# Exploring a minibinder's interface, mutant by mutant

The binder covers a largely hydrophobic surface formed by two short helices, neighbouring loops and a bit of strand. This surface belongs to the target, a soluble ligand binding domain-containing protein from Verrucomicrobiota. All structures and binding effects here come from computation rather than experiment.

Target: MCALSGCVSKSEAEAKARTAYLQGQREAELRMQQQPRVPTVTVVGNVSNPAIPWTEDLTLVKAIVAAGYRGKTDPTQIVIVRNGQGIQVDPKTLLAGEDVPLQANDVVALKQ

Starting 63-residue binder: SLPKKFLEKMLSIAKEKAKKNPSPQIERIIRRLEKMIENADDDDDEDDYSWFEILQIRSALLQ

Computed backbone of the complex, before any changes:
């Protein structure tokens, strides 16, 4: 508590404590996610495991398989978000033998 | 017919791999692909395979 002899402003002290607590929680969460600094790809959608370790040989197909798609219907659209840009991939092209290499921090969105 | 054509291509790849390096895993993939191709002509409403299953097989064959 603070209150340096006065809780001069109780609501101000509580707000400062709450901010410090939330900031510490965020910093700890970020530090844990970045330690051990393993690069990842995130698969968004109806999947079992959205966080996939990135390696130099990781591809879109491998990431989807590793994530474990659980949708009852096939996805209608795949978007790779990279550097804030969306790369559209037609799900049917993956059935024709095409594939896309992934980079660290890509986000793969599987849309139904 | 498009999924059937892709499945037949995958079956051909699997048979070539089995010829060069036989294994129980590749034989199971071959049997599964043959069944999926057979069912592609059957108008059964039960989904015997899905987009994701085909990707799983593709990933196993192409590594």
């Amino acid at each position: 508590m603070c209150a340096l002899s006065g809780c001069v402003s109780k609501s101000e002290a509580e707000a400062k404590a709450r901010t410090a607590y939330l900031q510490g929680q965020r910093e700890a969460e970020l530090r844990m996610q970045q330690q051990p600094r393993v690069p990842t790809v995130t698969v968004v959608g109806n999947v079992s495991n959205p966080a996939i370790p990135w390696t130099e040989d990781l591809t879109l197909v491998k990431a989807i398989v590793a994530a474990g798609y659980r949708g009852k219907t096939d996805p209608t659209q795949i978007v790779i978000v990279r550097n804030g840009q969306g790369i559209q991939v037609d799900p049917k092209t993956l059935l024709a033998g095409e594939d896309v290499p992934l980079q660290a921090n890509d986000v793969v969105a599987l849309k139904q | 017919s498009l999924p059937k054509k892709f499945l037949e291509k995958m079956l051909s790849i699997a048979k070539e791999k089995a010829k060069k390096n036989p294994s129980p895993q590749i034989e199971r993939i071959i049997r599964r692909l043959e069944k999926m191709i057979e069912n592609a002509d059957d108008d059964d409403d039960e989904d015997d395979y899905s987009w994701f299953e085909i990707l799983q097989i593709r990933s196993a064959l192409l590594q």

Each mutant is made from, and compared with, the best design so far. Mutations are always in the binder, and the residues they contact are the target's.

## Mutant 1

On binder helix 3, Ile54 touches target Leu95, while Arg58 meets Val61, hydrogen-bonds to the backbone of Leu94, Gly97 and Glu98, and salt-bridges Asp99. The binder's terminal Gln63 makes a backbone bond to target Lys62. What does I54M/R58Q/Q63R do?

Result: Computed binding goes down sharply. Met54 still touches Leu95, but Gln58 keeps only the Leu94 bond and Arg63 has no stable partner. Losing arginine's reach and charge at 58 probably contributes.

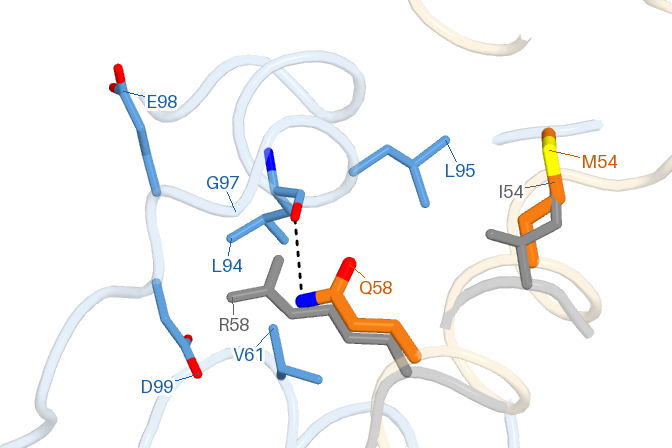
R58Q and I54M near target Leu94, Leu95 and Asp99, with old side chains gray, new ones orange and target residues blue. Here and below, any dashes link polar atoms that lie close in one sampled model; the text counts only contacts that most of the models share.

## Mutant 2

Trp51, on helix 3, lies against target Ile64, Tyr69, Asp74, Pro75, Ile78, Pro91 and Leu95, hydrogen-bonding to Pro91's backbone. Binder Gln63 bonds to target Lys62. How does W51K/Q63W fare?

Result: It is far less likely to bind, by the model, which finds no reliable placement. Charged lysine presumably suits this mostly nonpolar pocket poorly.

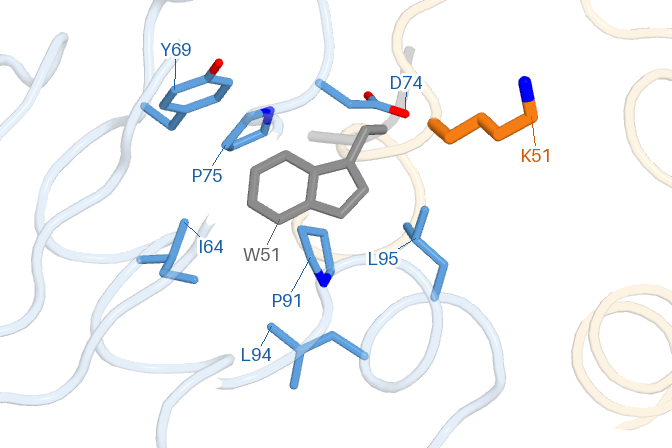
W51K near target Ile64, Tyr69, Pro75 and Pro91.

## Mutant 3

Phe6, on helix 1, touches target Leu95, Ala96 and Gly97, and Trp51 fills its pocket. What follows from F6M/W51M?

Result: The pair is predicted to diminish binding greatly. Met6 reaches only Ala96. Met51 loses Ile64, Tyr69, Ile78 and the Pro91 bond, despite a backbone bond to Asp74. A thin hydrophobic chain seems a poor substitute for tryptophan's broad ring.

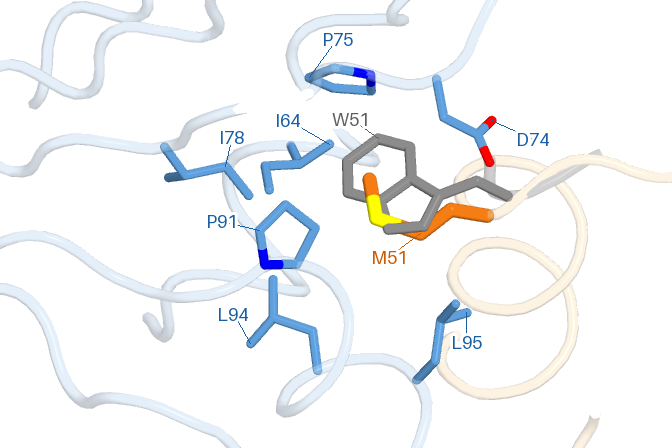
W51M near target Ile64, Pro75, Ile78 and Pro91.

## Mutant 4

Phe6 covers target Leu95 to Gly97. On helix 3, Gln56 touches Val65 and Ser59 grazes Val61, Lys62 and Val65. What about F6R/Q56E/S59G?

Result: Computed binding goes down. Arg6 keeps only Leu95, Glu56 and Gly59 hardly reach the target, and Arg58 loses its salt bridge. Glycine may also loosen the helix.

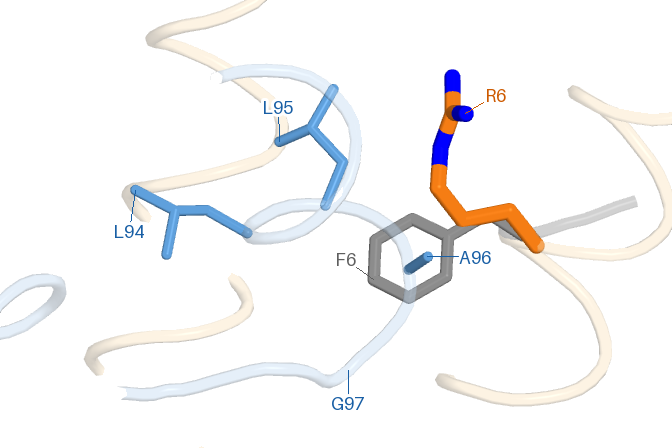
F6R near target Leu95, Ala96 and Gly97.

## Mutant 5

Neither Leu2, in the opening loop, nor Lys9, on helix 1, makes lasting target contact. Does L2F/K9R matter?

Result: It is predicted to boost binding and becomes the best design so far. Phe2 reaches target Leu95, while Arg9 stays free. Binder Leu55 gains Val65 and Leu95, and Arg58 trades its Glu98 backbone bond for one to Leu95. Fuller coverage of Leu95 may explain the gain.

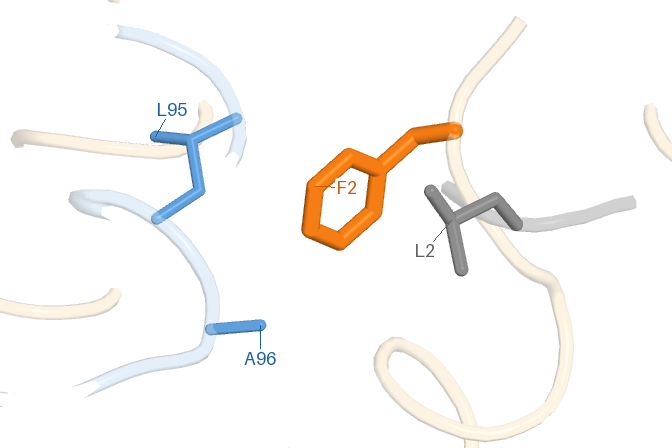
L2F beside target Leu95 and Ala96.

## Mutant 6

Ile54 touches target Leu95. Arg58 now lies against Val61 and Leu95 and bonds to the backbone of Leu94, Leu95 and Gly97. What does I54V/R58I do?

Result: Computed binding falls steeply. Both new residues touch Leu95, but the hydrogen bonds vanish. Isoleucine's side chain cannot donate to the carbonyls exposed where this target helix ends, a likely cost.

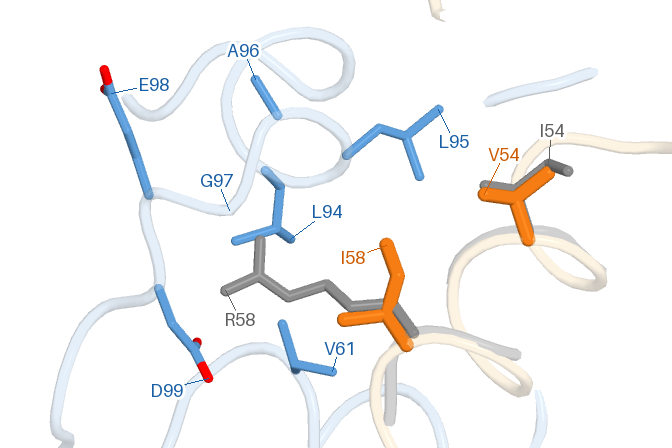
R58I and I54V near target Leu94, Leu95 and Gly97.

## Mutant 7

Phe2 touches target Leu95, Phe6 touches Leu95 and Ala96, and Arg58 bonds to the helix end. How does F2Y/F6H/R58F compare?

Result: The model rates it much less likely to bind. Tyr2 only brushes Lys92 and Leu95, and His6 keeps just Ala96. Phe58 meets Val61 and Gly97 without hydrogen bonds, suggesting that bulk cannot replace arginine's donors.

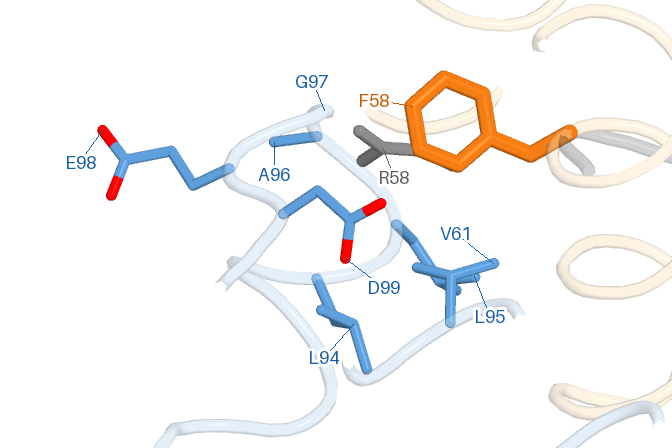
R58F near target Val61, Leu94 and Gly97.

## Mutant 8

Phe6 touches target Leu95 and Ala96. On helix 3, Phe52 covers Ile64, Val65, Gly68 and Tyr69, and Leu55 sits among Val61, Ile64, Val65, Leu94 and Leu95. What happens with F6N/F52R/L55F?

Result: A large drop in binding is predicted, with no dependable bound arrangement. Arg52 may bring charge onto a nonpolar patch, and Phe55 may crowd its neighbours.

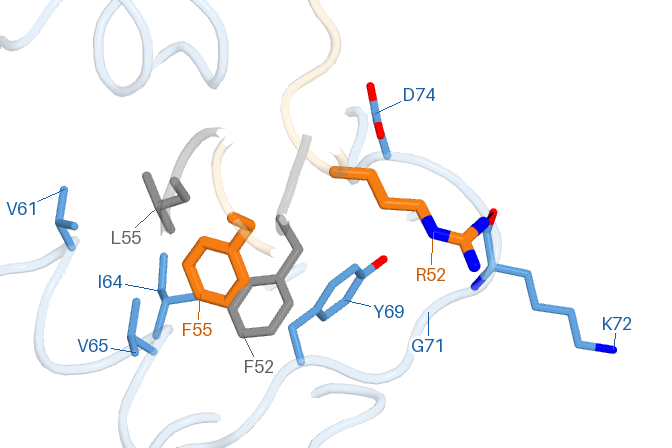
L55F and F52R near target Val61, Ile64, Val65 and Tyr69.

## Mutant 9

Leu55 nestles between the two target helices, and Arg58 bonds to the end of one. What is the effect of L55N/R58M?

Result: Computed binding plunges, and the model cannot place the binder confidently. Asparagine would put a polar amide among hydrocarbon side chains, while methionine lacks arginine's donors.

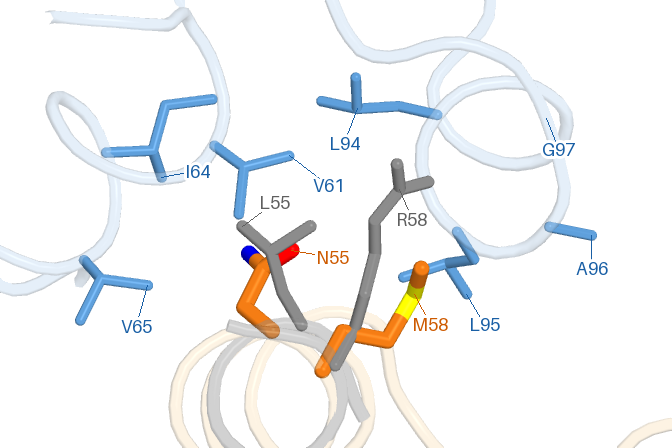
L55N and R58M, overlaid on the earlier design's pose, near target Ile64, Leu94 and Leu95.

## Mutant 10

Ile54, Leu55 and Arg58 all touch target Leu95, with Leu55 also reaching the opposite helix. How does I54V/L55Y/R58M do?

Result: This mutant is far less likely to bind, by the model, and its placement is uncertain. Tyrosine may be too large here, though the other mutations cloud that reading.

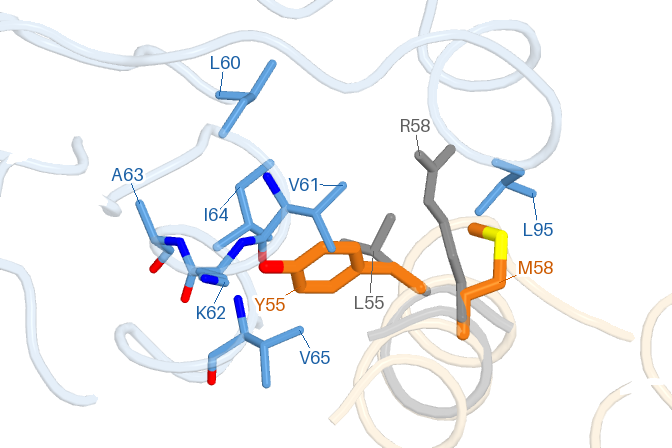
L55Y and R58M, overlaid on the earlier design's pose, near target Val61, Ile64 and Leu95.

## Mutant 11

Met10 on helix 1 and Asn21 in a loop have no stable target partners. Ser59 grazes target Val61, Lys62 and Val65. What does M10H/N21E/S59H bring?

Result: Computed binding goes up, making this the best design so far. His59 rests against all three residues, plausibly filling space that serine leaves open. His10 and Glu21 make no lasting contact, and Phe6 slips away from Leu95 and Ala96.

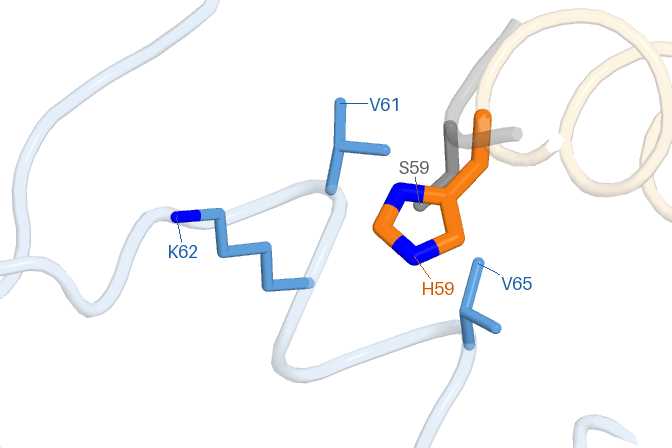
S59H beside target Val61, Lys62 and Val65.

## Mutant 12

Tyr49, in the loop before helix 3, and Ile57, within that helix, lack steady target contacts. Does Y49G/I57M change anything?

Result: It is predicted to diminish binding. Gly49 skims target Lys72, Thr73 and Asp74, binder Ser50 gains a backbone bond to Asp74, and Met57 stays free. Although Arg58 loses its packing against Leu95, the contacts offer no clear explanation.

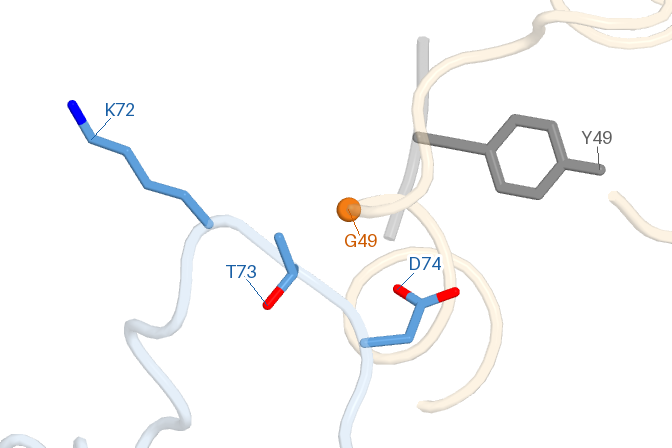
Y49G near target Lys72, Thr73 and Asp74, with the old binder overlaid on the new pose.

## Mutant 13

Ser12 on helix 1 and Asp45 in a loop hold no lasting contact with the target. What comes of S12A/D45E?

Result: Computed binding is essentially unchanged, and the mutant is not kept. Both mutations are mild and remain outside the interface.

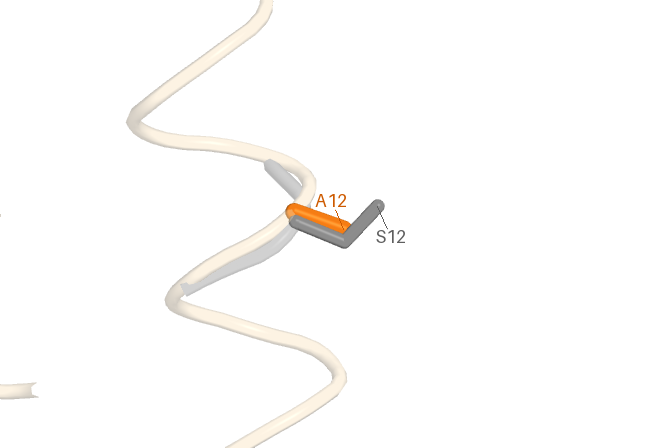
S12A, with no target residue near enough to draw.

## Mutant 14

Phe6 now only grazes target Leu95, and binder Leu62, on helix 3, has no stable partner. How does F6D/L62Q fare?

Result: It is more likely to bind, by the model, and becomes the best design so far. Asp6 touches Ala96, and Gln62 brushes Val61 and Asp99. Binder Phe2 gains Ala96, while Arg9 and His10 bond to the backbone of Ala96 and Leu95 respectively; Arg58 gives up its Leu95 bond. A smaller residue at 6 may let helix 1 settle closer.

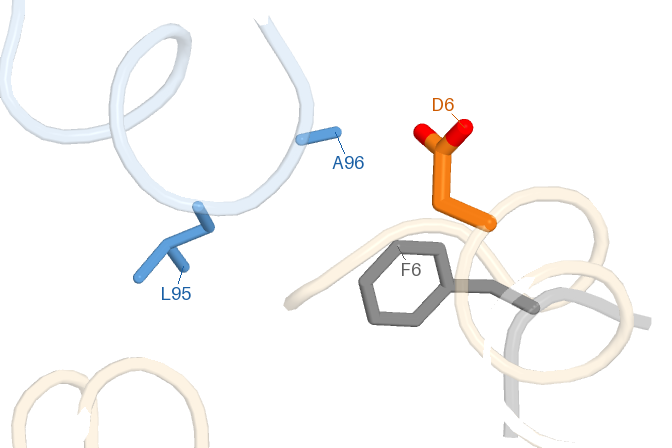
F6D beside target Leu95 and Ala96.

## Mutant 15

Phe2 covers target Leu95 and Ala96, and Phe52 spans Ile64, Val65, Gly68 and Tyr69. What does F2I/F52E do?

Result: Predicted binding goes down a long way. Ile2 keeps only Leu95, and Glu52 only Tyr69. Replacing a broad ring with a carboxylate probably leaves the hydrophobic patch poorly covered.

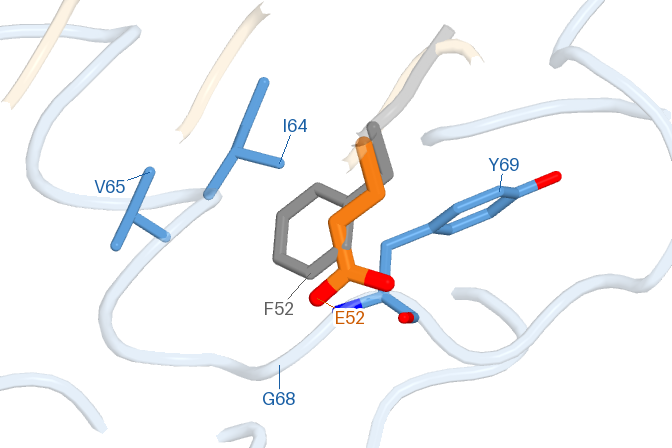
F52E near target Ile64, Val65, Gly68 and Tyr69.

## Mutant 16

Tyr49 has no lasting target partner, and Gln56 now just skims target Val65. What about Y49G/Q56E?

Result: The pair is predicted to diminish binding severely. Gly49 makes a backbone bond to Asp74 and Glu56 touches Val65, but Arg58 loses its packing against Val61 and Leu95. Binder Asp47 approaches target Asp74, so repulsion may offset the new contacts.

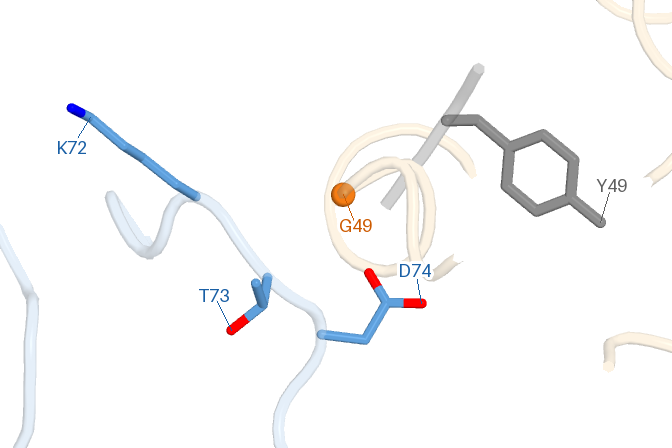
Y49G near target Lys72, Thr73 and Asp74, with the old binder superposed on the new pose.

## Mutant 17

Arg9 bonds to target Ala96's backbone, Phe52 covers the Ile64 to Tyr69 patch, and Arg58 bonds to the backbone of Leu94 and Gly97. How does R9S/F52Y/R58Y compare?

Result: Computed binding drops heavily. Tyr52 keeps its partners and adds a bond to Val65's backbone, but Ser9 loses contact and Tyr58 bonds only to Gly97. The missing arginine bonds are the likelier cause.

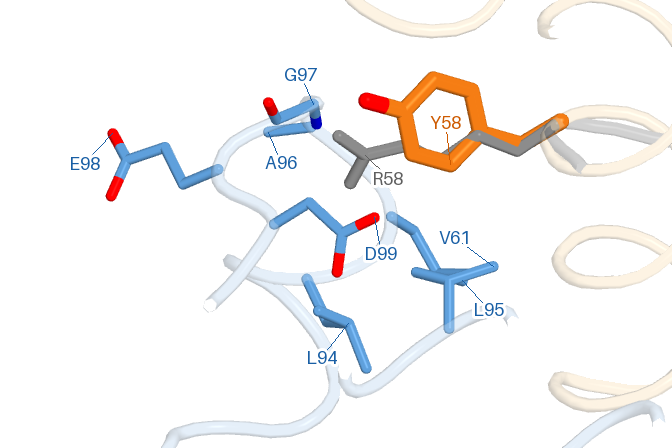
R58Y near target Val61, Leu94 and Gly97.

## Mutant 18

Phe52 lies over target Ile64, Val65, Gly68 and Tyr69, and His59 over Val61, Lys62 and Val65. What follows from F52L/H59Q?

Result: By the model, binding becomes far less likely. Leu52 loses Ile64 and Gly68, and Gln59 loses Val61. Flat rings apparently cover this surface better.

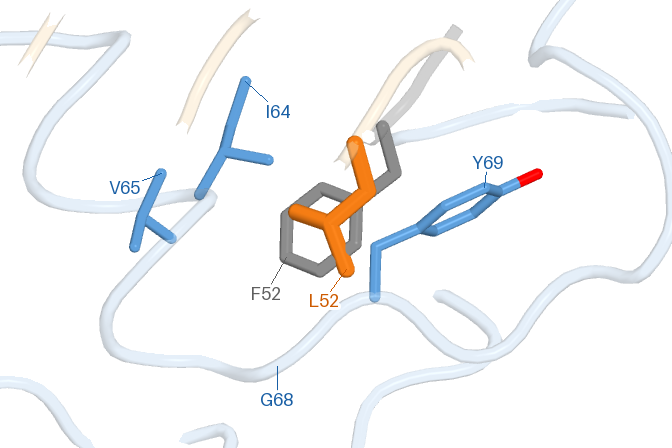
F52L near target Ile64, Val65, Gly68 and Tyr69.

## What the target wants

Mutant 14 is the overall best, carrying L2F/F6D/K9R/M10H/N21E/S59H/L62Q. It is predicted to bind far better than the start, with a confidently modelled interface.

Final binder: SFPKKDLERHLSIAKEKAKKEPSPQIERIIRRLEKMIENADDDDDEDDYSWFEILQIRHALQQ

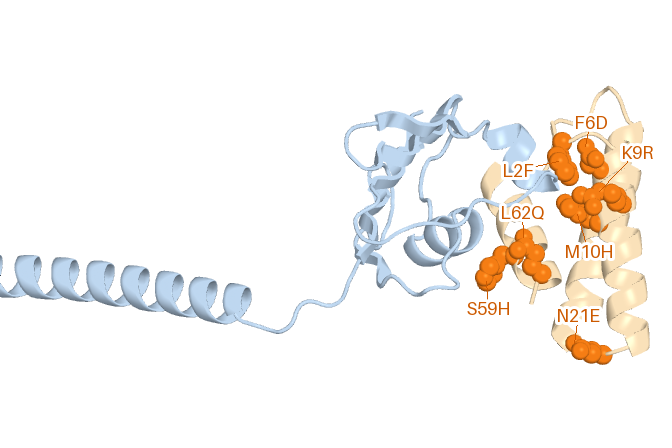
The final complex, with the target pale blue, the binder pale orange and mutated side chains as orange spheres.

Every mutant combines mutations, so individual preferences remain inferences. The predictions favor a hydrophobic core on binder helix 3: tryptophan at 51 in the pocket around target Pro75 and Pro91, an aromatic ring at 52 over Ile64 to Tyr69, and leucine at 55 between the target helices, with Ile54 alongside Leu95.

Around that core, they favor arginine at 58 for the backbone of target Leu94 and Gly97, and histidine at 59 against Val61, Lys62 and Val65. Binder Phe2, Arg9 and His10 add packing and hydrogen bonds at target Leu95 and Ala96, where a small Asp6 is accommodated.

The predictions argue against charged or smaller residues at binder positions 51 and 52, polar or bulky ones at 55, replacing Arg58, and glycine at 49.